Engineer: The target is inorganic pyrophosphatase: MENLFWSRLDQLIASSEIIIDRPKGSRHPRYPDFTYPLDYGYLTGTTTVDGHGVDVWQGSVEHRRLTAIACTVDIEKKDAEIKLIIGCTEEDIGIIEDFHNGPFQSAIIIRRE

The starting antibody Fv, numbered sequentially along each chain, is: VH: EVQLVESGGGLVQPGGSLRLSCAASGYTFGDYYTHWVRQAPGKGLEWVGMISPEYLVTRFNPNFKDRFTISADTSKNTAYLQMNSLRAEDTAVYYCATSGYGEGYFAYWGQGTLVTVSS VL: DIQMTQSPSSLSASVGDRVTITCKSSQSLYYRFKGKNALAWYQQKPGKAPKLLIYWADKLQSGVPSRFSGSGSGTDFTLTISSLQPEDFATYYCQQYRHVPFTFGQGTKVEIK

Analyst: Every structure and every effect on binding here is a model's prediction, presumably a reasonable guess, and none is measured.

Engineer: The first step is heavy G102F, in CDR-H3, where the glycine only grazes target F34. Briefly, what happens to binding?

Analyst: It's predicted to improve greatly, and this becomes the working design. The new ring lies against target F34 and F99, while heavy Y101 gains target P103 and light F33 gains target I95. It probably covers a hydrophobic patch that glycine leaves bare.

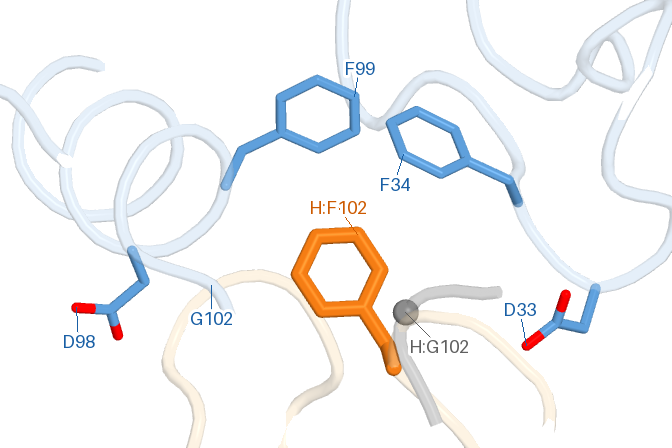
Heavy G102F near target F34 and F99, with the old side chain gray, the new one orange and target residues blue. These views use one predicted model apiece and draw its polar contacts as dashes; the text goes by what most predictions agree on, which may be fewer bonds.

Engineer: Heavy S52, in CDR-H2, hydrogen-bonds to target E76 and rests against F104. Tell me what S52Q does to affinity.

Analyst: It lowers predicted affinity, so serine stays. Glutamine gives up both partners for target Y31, and heavy M50 loses target P103. New contacts form at target R30, but the longer side chain seems a poor fit for serine's niche.

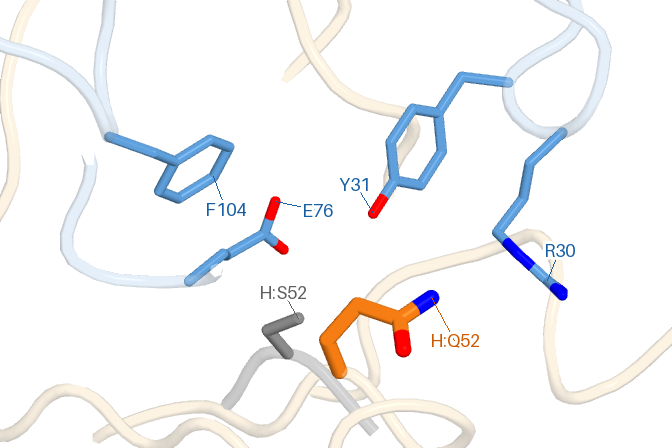
Heavy S52Q with target Y31, E76 and F104.

Engineer: Light Y31, in CDR-L1, leans on target D98. Does Y31W hurt or help?

Analyst: It hurts, by the prediction, and is dropped. Tryptophan keeps that contact and adds a hydrogen bond to the D98 backbone, so the contacts don't explain the loss. The larger ring may be awkward here.

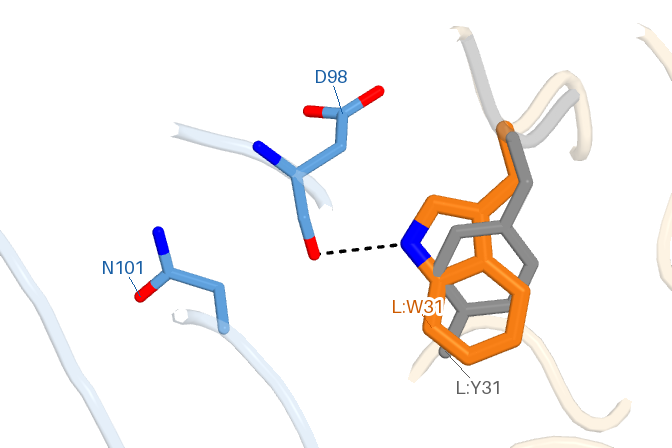
Light Y31W with target D98 and N101.

Engineer: Light R98, in CDR-L3, forms a salt bridge with target D98. How is binding affected by R98H?

Analyst: It isn't, really, in the model, and arginine stays. Histidine makes no lasting contact with the target, so the bridge looks dispensable, perhaps because light R32 also pairs with that aspartate.

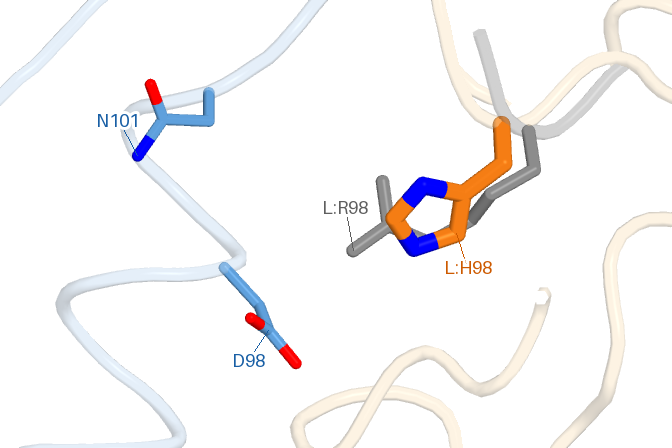
Light R98H with target D98 and N101.

Engineer: Heavy E103, in CDR-H3, just brushes target D33. Does E103G improve the fit?

Analyst: No, predicted binding worsens, and we keep glutamate. The glycine backbone hydrogen-bonds to target D33, but heavy Y101 loses target P103. Removing an acid near another acid sounds attractive, yet this one may help position the loop.

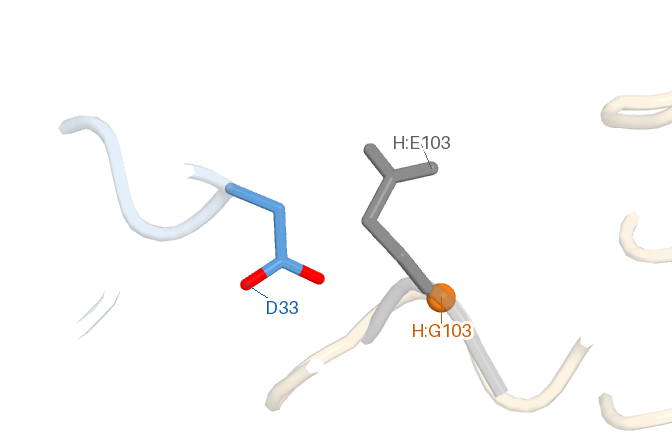
Heavy E103G with target D33.

Engineer: Heavy Y101, in the same loop, sits against target G102 and P103. Would Y101Q hurt how the binder sticks?

Analyst: Yes, it's predicted to hurt, so tyrosine remains. Glutamine touches target Y31 instead, and heavy Y33 loses its hydrogen bond to target E76. A broad ring likely suits the glycine and proline surface better than a flexible amide.

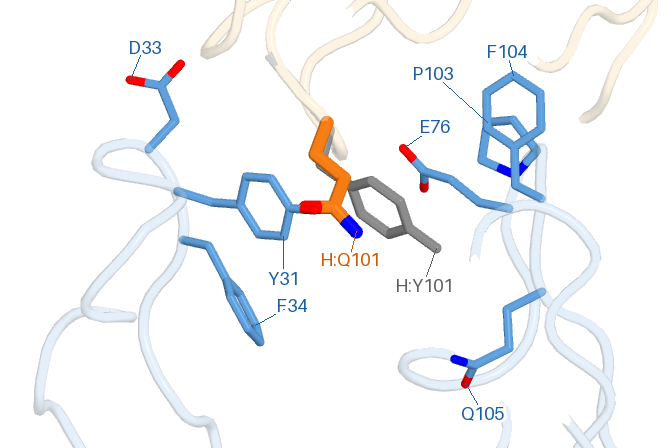
Heavy Y101Q with target Y31, E76, P103 and F104.

Engineer: Back to heavy S52, with its contacts to target E76 and F104. What about S52K and binding?

Analyst: The model says it impairs binding, and it's set aside. Lysine could in principle pair with E76, but goes to target Y31, as glutamine does. Heavy M50, Y55 and V57 lose target P103, E76 and I75 respectively. Both results suggest there is room only for a small residue.

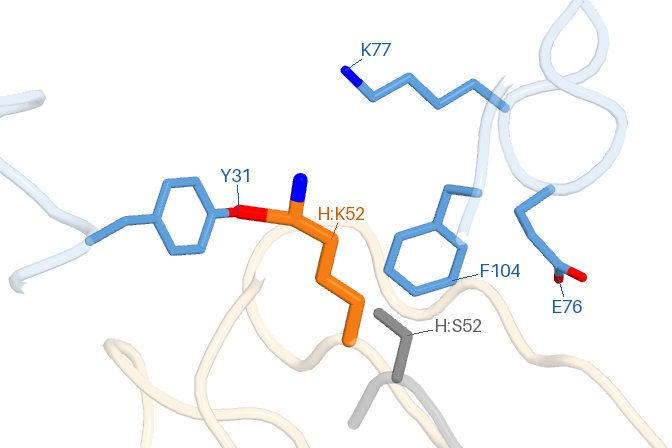
Heavy S52K with target Y31, E76, K77 and F104.

Engineer: Heavy F102 lies against target F34 and F99. What does F102H do to affinity?

Analyst: It leaves predicted affinity about the same, and phenylalanine stays. Histidine still meets target F34 and hydrogen-bonds to the F99 backbone. A flat ring may be what counts, with a polar bond making up for less hydrophobic contact.

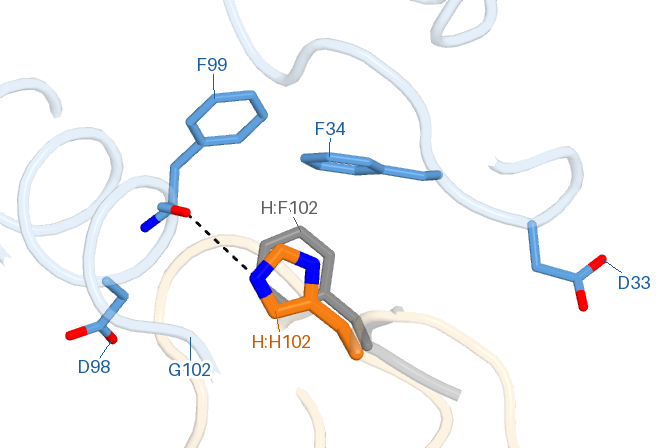
Heavy F102H with target F34 and F99.

Engineer: Heavy Y33, in CDR-H1, hydrogen-bonds to target E76 and touches F104. Say whether Y33D hurts or helps.

Analyst: It's expected to hurt and isn't kept. Aspartate bonds to target Y31 instead, heavy S52 loses target E76, and heavy M50 loses target P103. The edit removes a ring from beside F104 and brings negative charge toward E76, and either could be responsible.

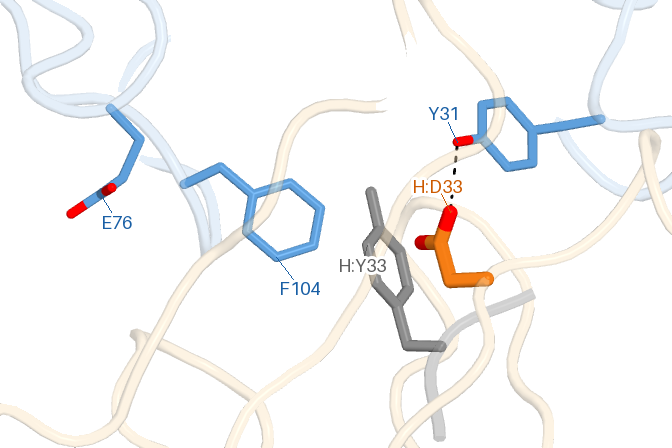
Heavy Y33D with target Y31, E76 and F104.

Engineer: Light A38, in CDR-L1, has no consistent contact with the target. How does A38Q affect binding?

Analyst: Positively, in the prediction, so it joins the working design. Glutamine makes no consistent contact either, but light Y31 now reaches target F34, and light F33 reaches target Y36 and W57. The effect is presumably indirect, through how the loop sits.

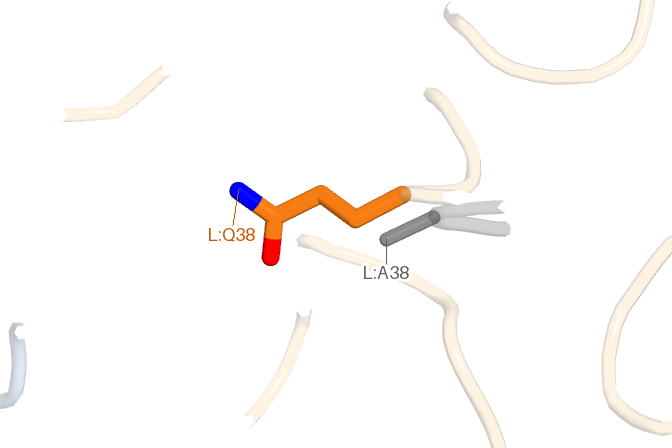
Light A38Q, with no target residue close enough to be drawn.

Engineer: Light K34, also in CDR-L1, hydrogen-bonds to the backbone of target D33 and lies along target F34. Does K34I improve complementarity?

Analyst: No, predicted binding gets far worse, and lysine stays. Isoleucine holds neither contact, and the whole binder shifts. New contacts appear at target R30, Y31 and P32, while heavy M50 and R59 lose target P103 and heavy V57 loses I75. A short, branched hydrocarbon can't replace lysine's reach or its hydrogen bond, which may help set the pose.

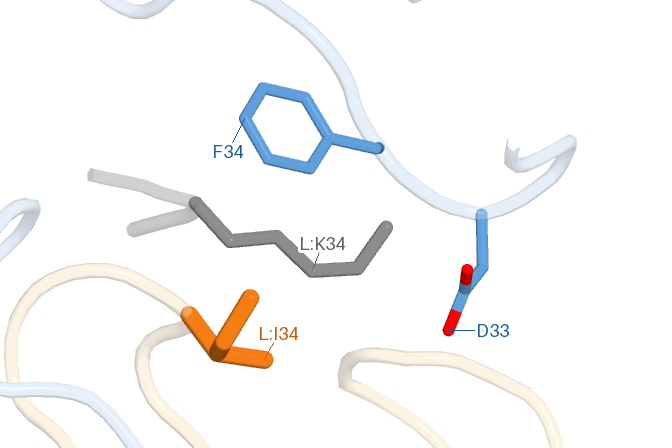
Light K34I with target D33 and F34.

Engineer: Light Y31 now touches target F34 as well as D98. Would Y31F hurt?

Analyst: No, it should help, according to the model, and it enters the working design. Phenylalanine keeps only target D98, and heavy F102 loses a contact with target Y31, so the contacts don't account for the gain. Given the tryptophan result, a smaller, wholly nonpolar ring may sit more comfortably.

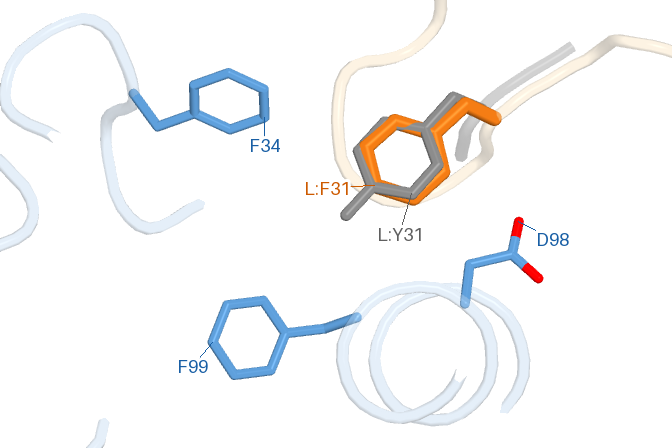
Light Y31F with target F34, D98 and F99.

Engineer: Heavy E103 now lies close to the like-charged target D33. What's the effect of E103I on binding?

Analyst: It's predicted to impair it, so glutamate remains. Isoleucine only skims target F34, and heavy Y101 loses target G102, P103 and its bond to the F104 backbone. Glycine here also costs Y101 contact, which suggests that supporting this neighbor outweighs any repulsion.

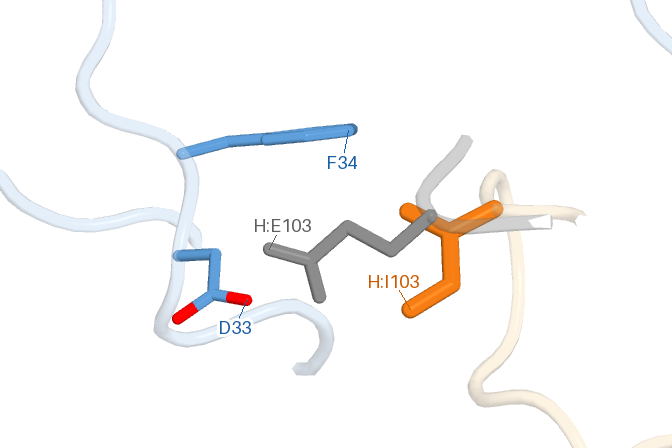
Heavy E103I with target D33 and F34.

Engineer: Heavy Y101 now covers target G102, P103 and F104, and hydrogen-bonds to the backbone of F104 and Q105. Tell me what Y101G does to affinity.

Analyst: Computed affinity falls, and we keep tyrosine. Glycine loses all of that and has only a faint contact with target Y31. As with glutamine, the likely cost is losing a residue that offers both a ring and a well-placed hydroxyl.

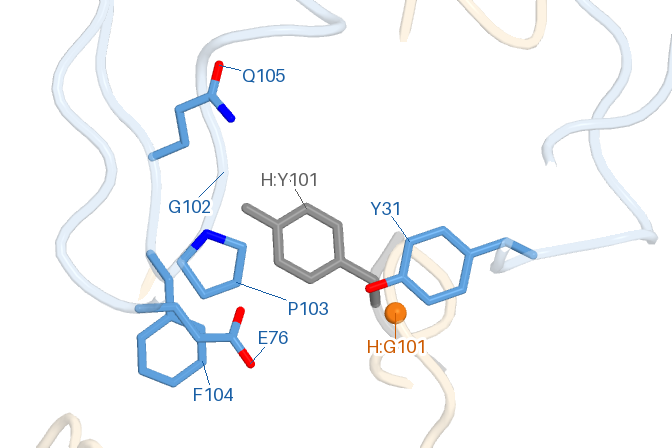
Heavy Y101G with target Y31 and G102 through Q105.

Engineer: Heavy Y55, in CDR-H2, rests on target E76 and K77. Does Y55W hurt or help?

Analyst: Neither, as predicted, so tyrosine stays. Tryptophan meets the same residues, and heavy Y33 gains a hydrogen bond to target R30. Either ring seems able to cover those long side chains.

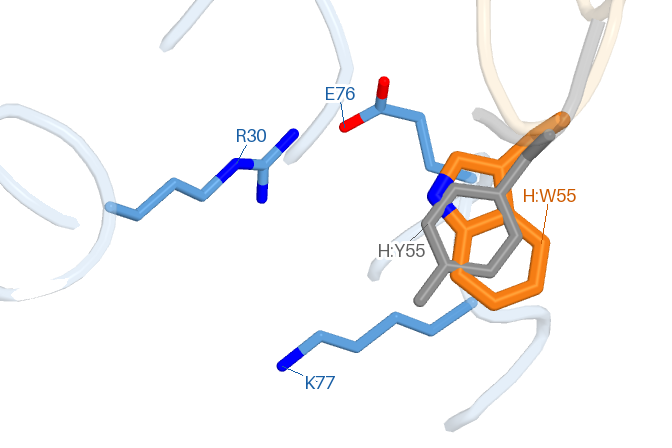
Heavy Y55W with target R30, E76 and K77.

Engineer: Which design comes out best overall?

Analyst: The one with heavy G102F and light Y31F/A38Q. It's predicted to bind far better than the start, and its interface is modelled with confidence.

Its sequence is: VH: EVQLVESGGGLVQPGGSLRLSCAASGYTFGDYYTHWVRQAPGKGLEWVGMISPEYLVTRFNPNFKDRFTISADTSKNTAYLQMNSLRAEDTAVYYCATSGYFEGYFAYWGQGTLVTVSS VL: DIQMTQSPSSLSASVGDRVTITCKSSQSLYFRFKGKNQLAWYQQKPGKAPKLLIYWADKLQSGVPSRFSGSGSGTDFTLTISSLQPEDFATYYCQQYRHVPFTFGQGTKVEIK

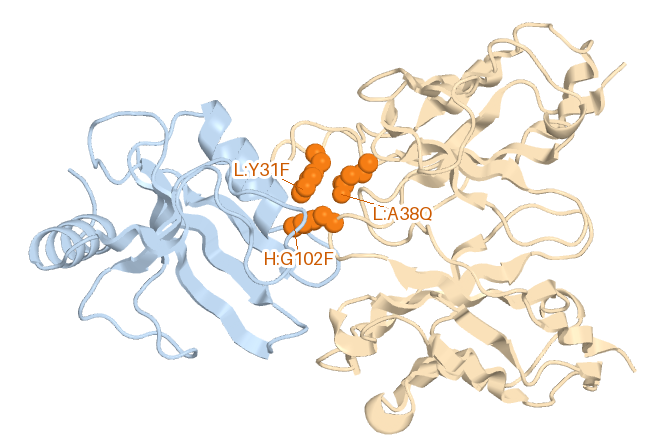
The whole final complex, with the target pale blue, the binder pale orange and side chains that differ from the start as orange spheres.

Engineer: So what does this target want from a binder?

Analyst: The predictions favor aromatic cover on two patches. Target F34 and F99 take a ring at heavy 102, phenylalanine or histidine, alongside light F33. The stretch from target G102 to Q105 takes tyrosine at heavy 101, with heavy Y33, M50, V57 and R59 gathered around F104. Target E76 suits hydrogen bonds from heavy Y33 and a small serine at heavy 52.

On the light chain, they favor lysine at 34, phenylalanine at 31 and glutamine in a supporting role at 38. Light R32 pairs with target E97 and D98, and heavy E54 with target R30, though no step tests either. Light 98 tolerates histidine, and heavy 55 tryptophan.

They argue against long side chains at heavy 52, aspartate at heavy 33, losing the ring at heavy 101, tryptophan at light 31 and especially isoleucine at light 34. They also favor keeping heavy E103 despite the nearby acid, since both replacements weaken predicted binding.